# A minibinder for O-linked N-acetylglucosamine transferase

The site on O-linked N-acetylglucosamine transferase (OGT) poses a mixed chemical problem. Greasy side chains lie close to acids, a lysine, histidines and asparagines, so a binder needs nonpolar surface in some places and charge or hydrogen bonding in others. The protein used here is a small helical one.

Both the structures and the binding outcomes described here are computed; none has been measured.

Target, OGT (possibly one domain of it): MPRDLLETKRNTFEEIENTRTTGMLLASKHVLEHRYDAAKDVFEKLLQLSPNDVEIMALHANIYCVEGKFIEAENKLNQVLILDPDYPLALYFLGYVHNAKGEYEKAINMYETALKYFSEHEKMEIADTYHNLGCSLWEVKRRKEAIEAWKTCLKYNPEQKHVKENLRQFANESDIF

Starting binder: MSAEEYNEERRRQLKEILEAIRRGDPEEALALVKKFLEDDGELDEENVELLREVVKELYKILRIIARR

Structure prediction before any mutation:
């Protein structure tokens, strides 16, 4: 490949990566401000540049989860899984959607599937998944499994305040030793 | 302001954001991000890497919001 052509390809890639990073920071700001339409607009612009970016697609769908627009979220997450059937972040968000709809056994299945595909380095994602898995297990009265899931969450992220509170509250109601 | 001085100030700002995120103070992190984004000047390579670290930590906040 000619040197000029190779350098052009490198510069285009670097431009896309810088735009992606800045866009994700801006979208994060909008989410923290509860400006969900603005956050969606940022992700949509990023997807115009990189239409098959499964991470951006999943984060975009998550805004709909936060808004409680679960039908739209599920549709977008299924589009992610068409591109990458084992993408653990999409499986995790689908678990959240099913749990919010009261479909706790489906949520459990989605969380367990996501745990198969998270890499070992994604410790915070694994911890979050065990936290929500524990919550869904609790709802279907699989309470010892919920406690074990919450204990496992704390092995990956010892600073998880909600899980610490759940264990503190429910440890006296069950035999955890 | 020289490029070196500019990038030193931007580095200080990014470190401030990162520390606010790690303290678990999202309201302060938001205020710092808003201030940082008021300036769209080019960042040196070191500051681009630090910005990527900030984004990785903010990514955790986005997932936490999904649980609620």
């Amino acid at each position: 490949m000619p040197r000029d052509l190779l350098e052009t390809k490198r510069n285009t890639f670097e431009e896309i990566e810088n735009t992606r990073t800045t866009g994700m920071l801006l979208a994060s700001k909008h989410v923290l401000e509860h400006r969900y339409d603005a956050a969606k607009d940022v992700f949509e612009k990023l997807l115009q540049l990189s239409p098959n970016d499964v991470e951006i697609m999943a984060l975009h769908a998550n805004i709909y989860c936060v808004e409680g627009k679960f039908i739209e979220a599920e549709n977008k997450l299924n589009q992610v899984l068409i591109l990458d059937p084992d993408y653990p972040l999409a499986l995790y968000f689908l678990g959240y959607v099913h749990n919010a709809k009261g479909e706790y056994e489906k949520a459990i299945n989605m969380y367990e599937t996501a745990l198969k595909y998270f890499s070992e380095h994604e410790k915070m994602e694994i911890a979050d998944t065990y936290h929500n898995l524990g919550c869904s297990l609790w709802e279907v009265k699989r309470r010892k499994e919920a406690i074990e899931a919450w204990k496992t969450c704390l092995k990956y992220n010892p600073e998880q305040k909600h899980v610490k509170e759940n264990l503190r509250q429910f440890a006296n109601e069950s035999d955890i030793f | 302001m020289s490029a070196e001085e500019y990038n030193e100030e931007r580095r200080r700002q990014l470190k401030e954001i990162l520390e606010a995120i790690r303290r678990g103070d999202p309201e302060e992190a938001l205020a710092l991000v808003k201030k940082f984004l008021e300036d769209d000047g080019e960042l040196d390579e070191e500051n681009v890497e630090l910005l990527r670290e900030v984004v990785k930590e903010l990514y955790k906040i986005l997932r936490i919001i999904a649980r609620r």

On the target, Leu25, Leu26, Val31 and Leu32 offer nonpolar surface, with Lys29 and Glu33 close by. Further along, Glu125 and Asp128 supply negative charge, and His131, Asn132 and His162 are polar. The binder meets this surface with helix 2, helix 3 and the C-terminal loop. In the starting model, binder Leu30, Val33, Phe36 and Leu37 line helix 2, Leu51, Val55, Tyr59 and Leu62 line helix 3, and Arg63 reaches the acids.

## Helices 2 and 3 over the target's first helices

Trial 1 combines three replacements in the binder: Leu30 to Phe, Arg52 to Ser and Arg63 to Met. The variant is annotated as affinity-lowering by the prediction, and the working design stays as it is. Before the change, Leu30 packs against target Lys29, Leu32 and Glu33, Arg52 makes slight contact with Glu17 and Thr21, and Arg63 lies on Glu125 and forms a salt bridge with Asp128. The model gives no reliable pose for the variant, so its new contacts are unknown. One likely cost is at position 63, where uncharged Met cannot replace the salt bridge.

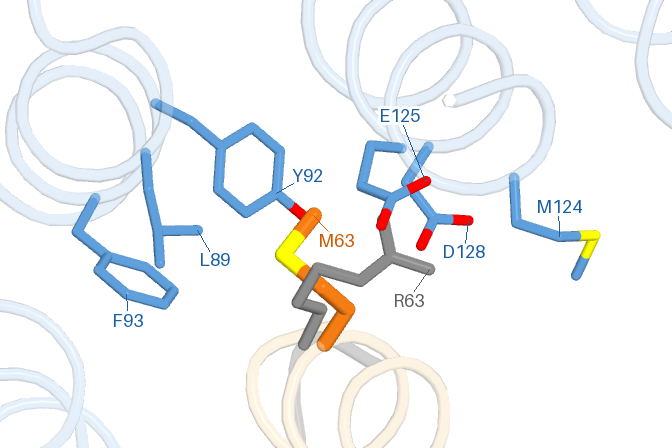
Close-up of Arg63 to Met, old side chain gray and new one orange, with target residues Glu125 and Asp128 among those in blue. Here and below, any dashes link polar atoms that lie close in one sampled model; some don't hold up in repeat predictions, and the text doesn't count them.

Trial 2 makes the replacements Val33 to Tyr, Leu62 to Thr and Arg68 to Met. Predicted binding to the target moves downward, and the variant is set aside. In the working design Val33 packs on target Leu25 and Lys29. Leu62 packs on Val31, while its backbone hydrogen-bonds to Asn62. Arg68 has no steady contact. The variant's pose is too uncertain to read, but Thr is smaller and more polar than Leu, which probably suits Val31 less well.

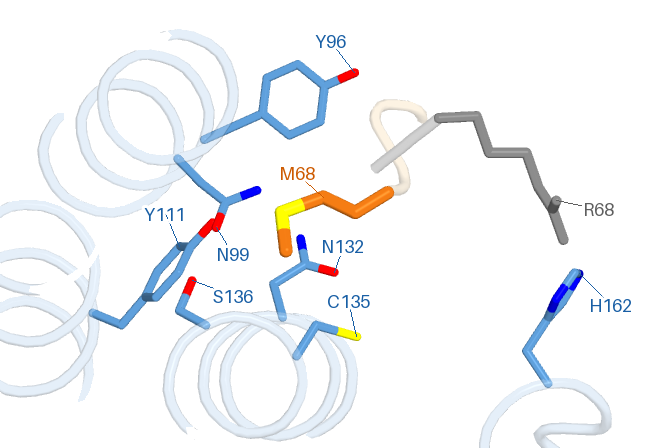
Close-up of Arg68 to Met, with target residues Tyr96, Asn132, Cys135 and His162 among those drawn.

Consider Val33 to Ser with Arg52 to Met, the pair in trial 3. Relative to the working design, the binder's predicted affinity for the target is lowered, and neither replacement is kept. Val33 starts out against target Leu25 and Lys29, and Arg52 only grazes Glu17 and Thr21. Again the model cannot place the variant dependably. Small, polar Ser presumably offers Leu25 less nonpolar surface than Val does, though the pair cannot be separated.

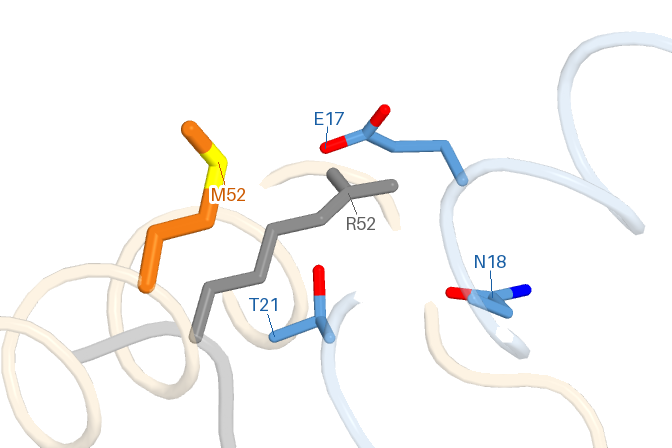
Close-up of Arg52 to Met, with target residues Glu17, Asn18 and Thr21.

Trial 4 pairs Phe36 to Met with Arg63 to Ile. The variant is annotated as affinity-lowering in the prediction, so the working design is unchanged. Phe36 packs on target Leu25, and Arg63 provides the contact with Glu125 and the salt bridge to Asp128. No trustworthy pose shows what Met36 and Ile63 do instead. As with Met in trial 1, Ile at position 63 has no charge to offer Asp128, a plausible part of the loss.

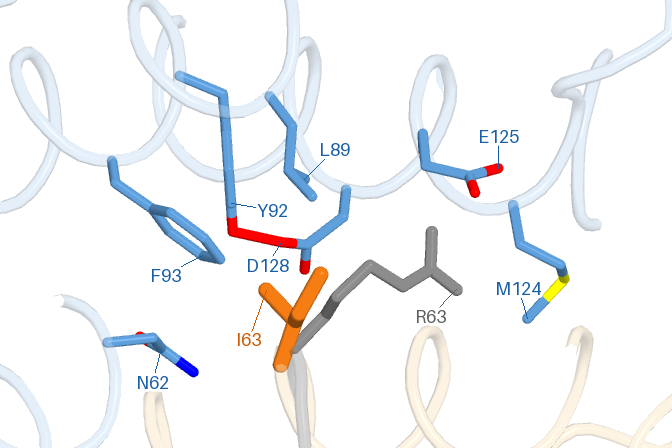
Close-up of Arg63 to Ile, with target residues Tyr92, Glu125 and Asp128 among those drawn.

Trial 5 introduces Leu30 to Met, Leu37 to Asp and Leu62 to Gln. The direction of predicted binding is downward, and the working design is retained. Leu30 covers target Lys29, Leu32 and Glu33; Leu37 sits on Leu25, Leu26 and Lys29; Leu62 packs on Val31 and hydrogen-bonds through its backbone to Asn62. The variant's own contacts cannot be read with confidence. A charged Asp facing Leu25 and Leu26 is a likely liability, but three replacements share the result.

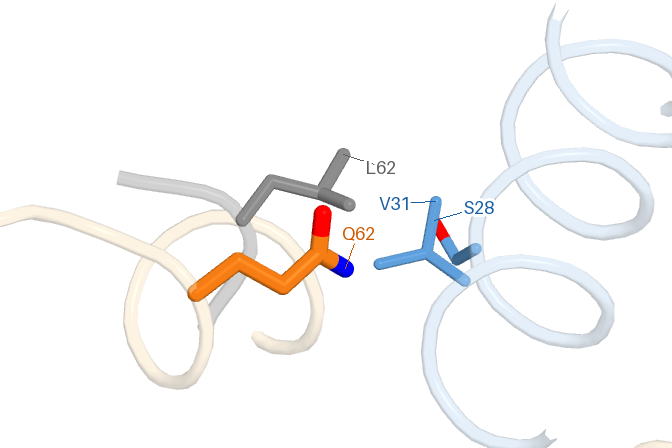
Close-up of Leu62 to Gln, the variant laid onto the earlier design's pose, with target residues Ser28 and Val31.

Consider Val55 to Ile and Arg68 to Met, made together in trial 6. Against the working design, the predicted affinity is lowered, and both are dropped. Val55 packs on target Met24 and Leu25, whereas Arg68 has no steady partner. Ile is only a little larger than Val and just as nonpolar. With no dependable pose for the variant, the contacts leave this result unexplained.

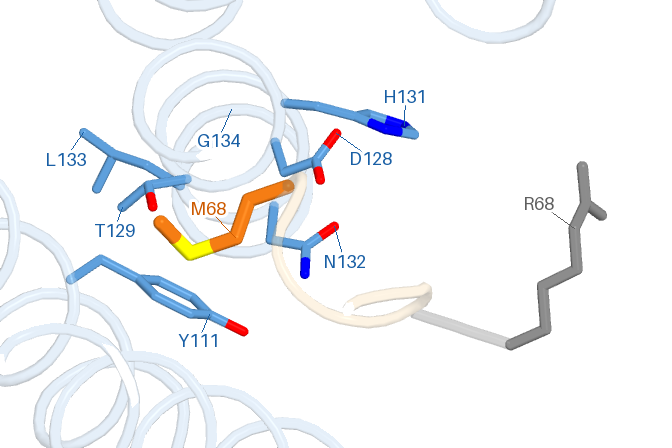
Close-up of Arg68 to Met, the variant laid onto the earlier design's pose, with target residues Asp128, His131 and Asn132 among those drawn.

## The aliphatic positions of helix 2

Trial 7 replaces Leu30 with Ile, Val33 with Ile and Asp40 with Val. The variant is annotated as strongly affinity-enhancing by the prediction, and it becomes the working design. Ile30 keeps the contacts with target Lys29, Leu32 and Glu33, and Ile33 keeps those with Leu25 and Lys29. Val40, in the loop after helix 2, now lightly touches Thr22, where Asp40 had no steady contact. Elsewhere Leu62 gains Ser28, but Lys34 loses its salt bridge with Glu33, Leu37 its packing on Lys29, and Arg67 its packing on His131. This balance does not account for so large a gain. Ile33 does bring more nonpolar surface than Val, which may help beside Leu25.

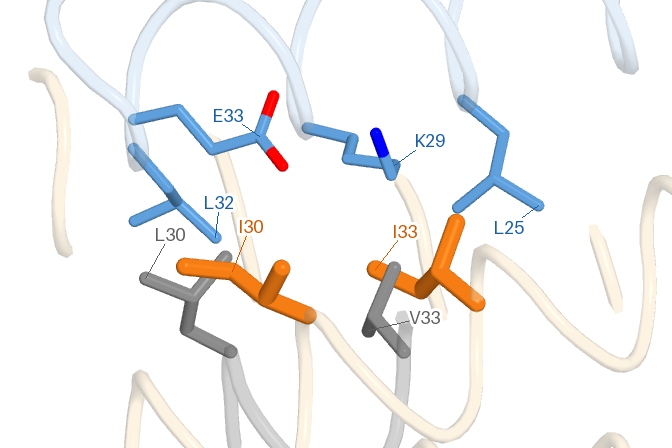
Close-up of Leu30 to Ile and Val33 to Ile, with target residues Leu25, Lys29, Leu32 and Glu33.

## Helix 3 and the start of the C-terminal loop

Trial 8 makes Leu43 to Gln and Leu51 to His. Predicted binding moves sharply downward, so the working design from trial 7 stands. Leu51 packs on target Thr21, Thr22 and Leu25; His51 keeps only Thr21. Leu43 loses a slight contact with Asn18. Tyr59 gains packing on Glu125, while Leu62 leaves Ser28 and Arg63 leaves Glu125. His is more polar than Leu, which probably makes it a poorer partner for Leu25.

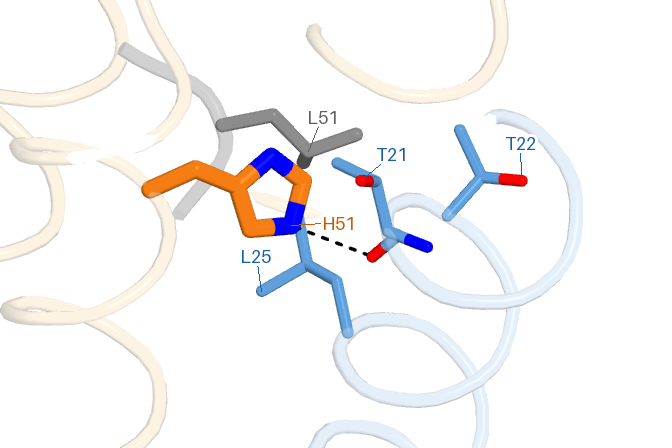
Close-up of Leu51 to His, with target residues Thr21, Thr22 and Leu25.

Consider the three replacements of trial 9: Phe36 to Val, Glu38 to Asp and Ile64 to Thr. Relative to the working design, predicted affinity is lowered, and none is carried forward. Val36 still packs on target Leu25, and position 38 touches nothing steadily before or after. Ile64 changes more. It packs on Cys65, Val66 and Tyr96, with a backbone hydrogen bond to Tyr92, but Thr64 only brushes His162. The whole pose shifts, costing contacts by Arg52, Val55 and Leu62 while Arg63 gains Tyr92. Thr's smaller nonpolar surface may explain part of this.

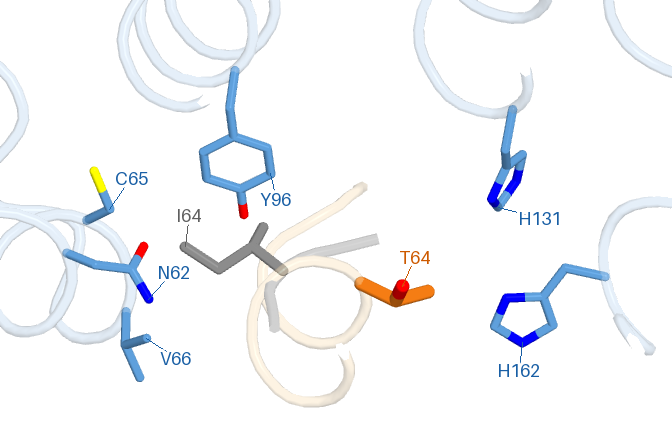
Close-up of Ile64 to Thr, with target residues Cys65, Val66, Tyr96 and His162 among those drawn.

Trial 10 brings Glu38 to Asp again, now with Lys60 to Arg. The variant is annotated as affinity-enhancing in the prediction and becomes the working design. Position 38 still has no steady contact. Lys60 merely grazes target Met124, whereas Arg60 packs on it and forms a salt bridge with Asp128. The side chain of Tyr59 also gains hydrogen bonds to the backbone of Met24 and Ser28, and Val55 gains Thr21, against the loss of Arg52's packing on Glu17. Arg's larger, still positive side chain plausibly suits this pairing of Met124 and Asp128.

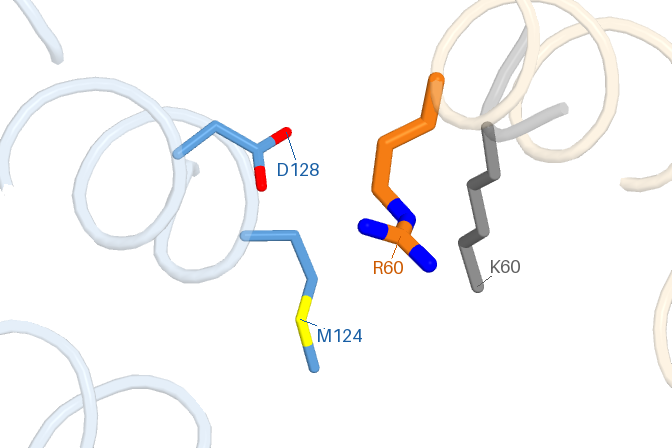
Close-up of Lys60 to Arg, with target residues Met124 and Asp128.

## The C-terminal loop and its neighbors

Trial 11 combines Leu37 to Phe, Ile65 to Ala and Ala66 to Ser. The direction of predicted binding is downward, leaving the working design in place. Phe37 keeps target Leu25 and Leu26 and adds Thr22, and Lys34 regains its salt bridge with Glu33. The loop fares differently. Ile65 gives up its packing on Asp128 and His131, with Ala65 only lightly touching Tyr96 and Asn132. Ala66 loses its backbone hydrogen bonds to His131 and Asn132, and Ser66 makes just slight contacts there. Ala's smaller side chain may be part of the cost at position 65.

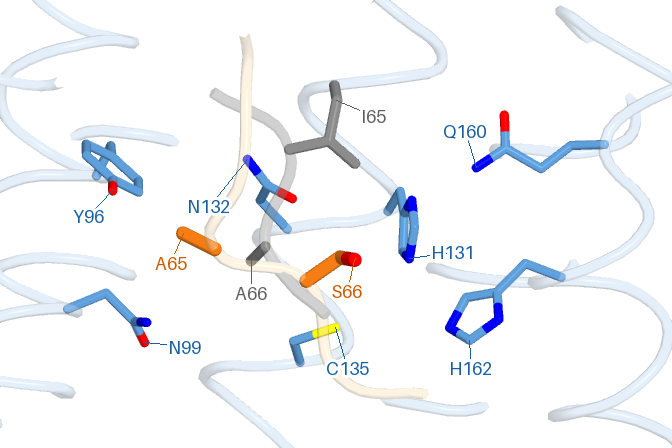
Close-up of Ile65 to Ala and Ala66 to Ser, with target residues His131, Asn132 and Cys135 among those drawn.

Consider Phe36 to Ala with Ile64 to Leu, in trial 12. Against the working design, predicted affinity is greatly lowered, and the pair is rejected. Phe36 packs on target Leu25; Ala36 has no steady contact, probably because it is too small. Leu64 loses Cys65, Val66, Tyr96 and the backbone hydrogen bond to Tyr92, keeping only a light touch on His131. New packing of Val40 on Thr22 and a salt bridge from Lys56 to Glu125 do not offset this in the prediction.

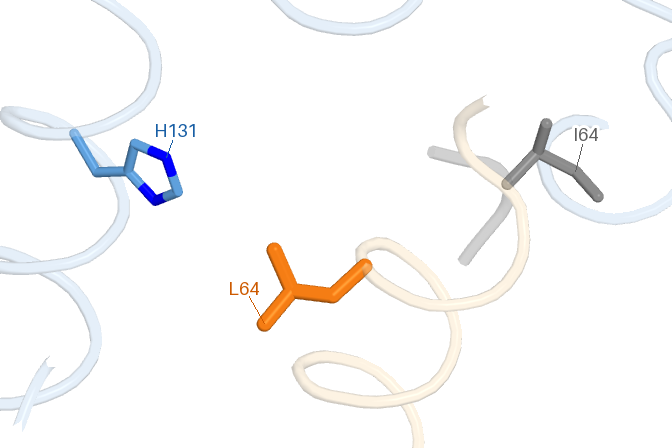
Close-up of Ile64 to Leu, the old binder laid onto the new pose, with target residue His131.

Trial 13 replaces Val54 with Trp and Arg67 with Thr. The variant is annotated as strongly affinity-lowering by the prediction, and the working design remains. Val54 lightly touches target Leu25, and Arg67 hydrogen-bonds to His162. What replaces these contacts is unclear, as the variant has no dependable pose. Trp is far bulkier than Val and may be hard to accommodate, but the contacts cannot settle which replacement matters more.

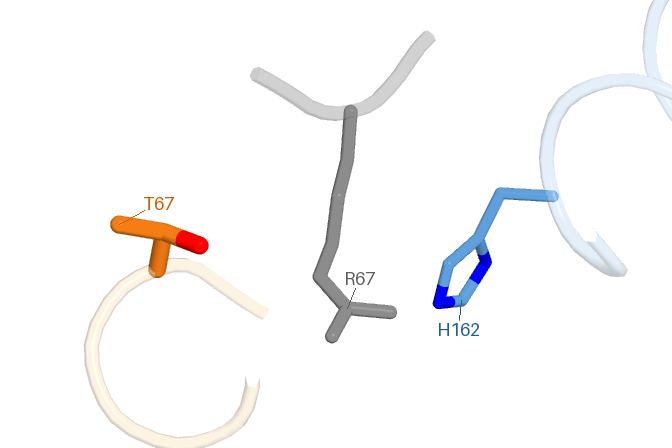
Close-up of Arg67 to Thr, the variant laid onto the earlier design's pose, with target residue His162.

## Helix 3 and the loop together

Trial 14 makes Val48 to Met, Leu51 to Asn and Val55 to Ser. Predicted binding moves sharply downward, and all three are discarded. Position 48 has no steady contact in either version. Leu51 packs on target Thr21 and Leu25, and Val55 on Thr21, Met24 and Leu25; Asn51 and Ser55 each just touch Thr21. The pose also shifts, and Tyr59 loses its hydrogen bond to the backbone of Met24. Two polar side chains probably serve the nonpolar Leu25 poorly.

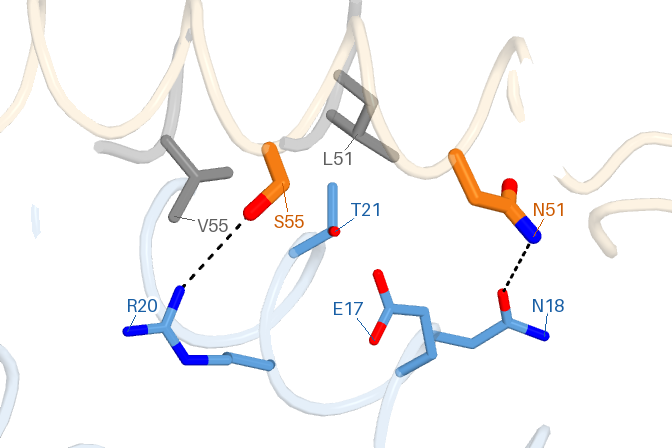
Close-up of Leu51 to Asn and Val55 to Ser, the old binder laid onto the new pose, with target residues Glu17, Asn18, Arg20 and Thr21.

Consider Pro26 to Lys and Leu62 to Ile, in trial 15. Relative to the working design, predicted affinity is raised, and both replacements are carried forward. Lys26 loses Pro26's slight contact with target Leu32. Ile62 keeps Ser28 and Val31 but loses Leu32 and the backbone hydrogen bond to Asn62. Val55 also leaves Thr21, and Arg63 leaves Phe93. The listed contacts shrink, so they do not explain the gain.

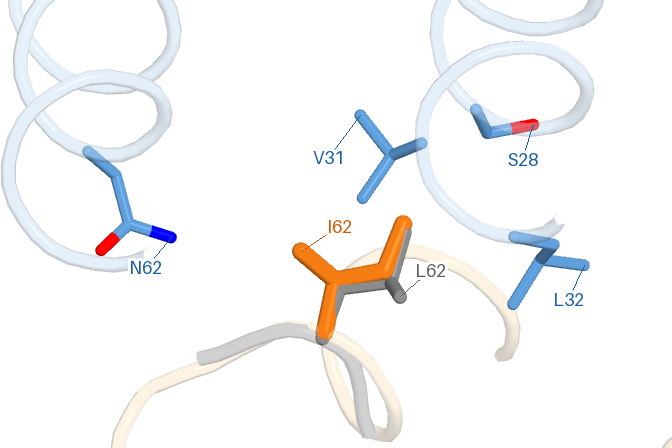
Close-up of Leu62 to Ile, with target residues Ser28, Val31, Leu32 and Asn62.

Trial 16 pairs Arg52 to Leu with Ile65 to Trp. The variant is annotated as affinity-lowering in the prediction and is not adopted. Arg52 packs on target Glu17 and forms a salt bridge with it; Leu52 packs on Thr21 instead. Trp65 trades Asp128 and His131 for Leu32. Lys26 gains Leu32, but Arg63 loses Glu125, and Ile64 loses Tyr96 and its backbone hydrogen bond to Tyr92. Uncharged Leu cannot keep the pairing with Glu17, a likely part of the loss.

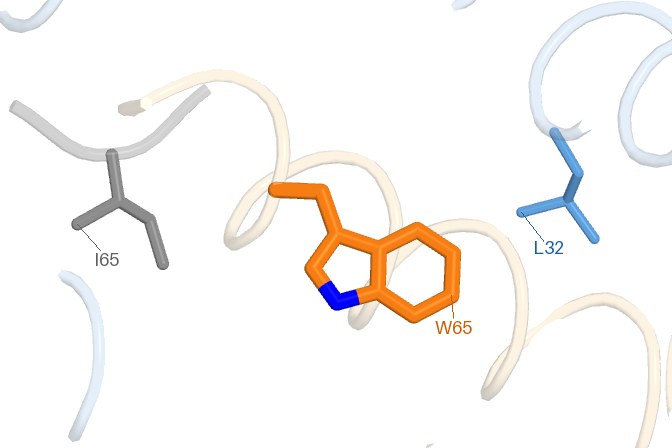
Close-up of Ile65 to Trp, the old binder laid onto the new pose, with target residue Leu32.

## The whole interface

The best design overall is the one from trial 15, with predicted affinity far above that of the starting binder.

Final binder: MSAEEYNEERRRQLKEILEAIRRGDKEEAIALIKKFLDDVGELDEENVELLREVVKELYRIIRIIARR

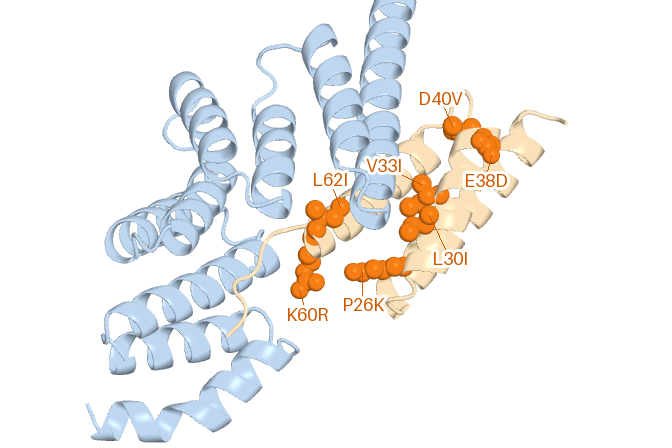
The whole final complex, target pale blue and binder pale orange, with side chains that differ from the start shown as orange spheres.

## What this target wants from a binder

The predictions favor a nonpolar face on helices 2 and 3. Ile at positions 30 and 33 suits the strip from target Leu25 to Glu33, and Leu51 and Val55 belong against Leu25 and its neighbors. Polar replacements at 33, 51 and 55 all appear in losing variants. Position 36 needs enough bulk to reach Leu25: Val still does, Ala does not. At 62, Ile is favored beside Val31, while Thr and Gln occur only in losing combinations.

Charge belongs at the edges. Arg52 pairs with Glu17, and Arg63 with Glu125 and Asp128; uncharged replacements at either position never accompany a gain. Arg60 is favored beside Met124, although its salt bridge with Asp128 is absent from the final model. Tyr59 deserves keeping for its hydrogen bonds to the backbone of Met24 and Ser28.

In the loop, the predictions favor Ile64 against Cys65, Val66 and Tyr96, Ile65 against Asp128 and His131, and Ala66 with its backbone hydrogen bonds to His131 and Asn132. Arg68 packs on Trp138 and Phe170 in the final model, a reason to leave it alone. Most of these trials combine replacements, so the lessons about single positions remain tentative.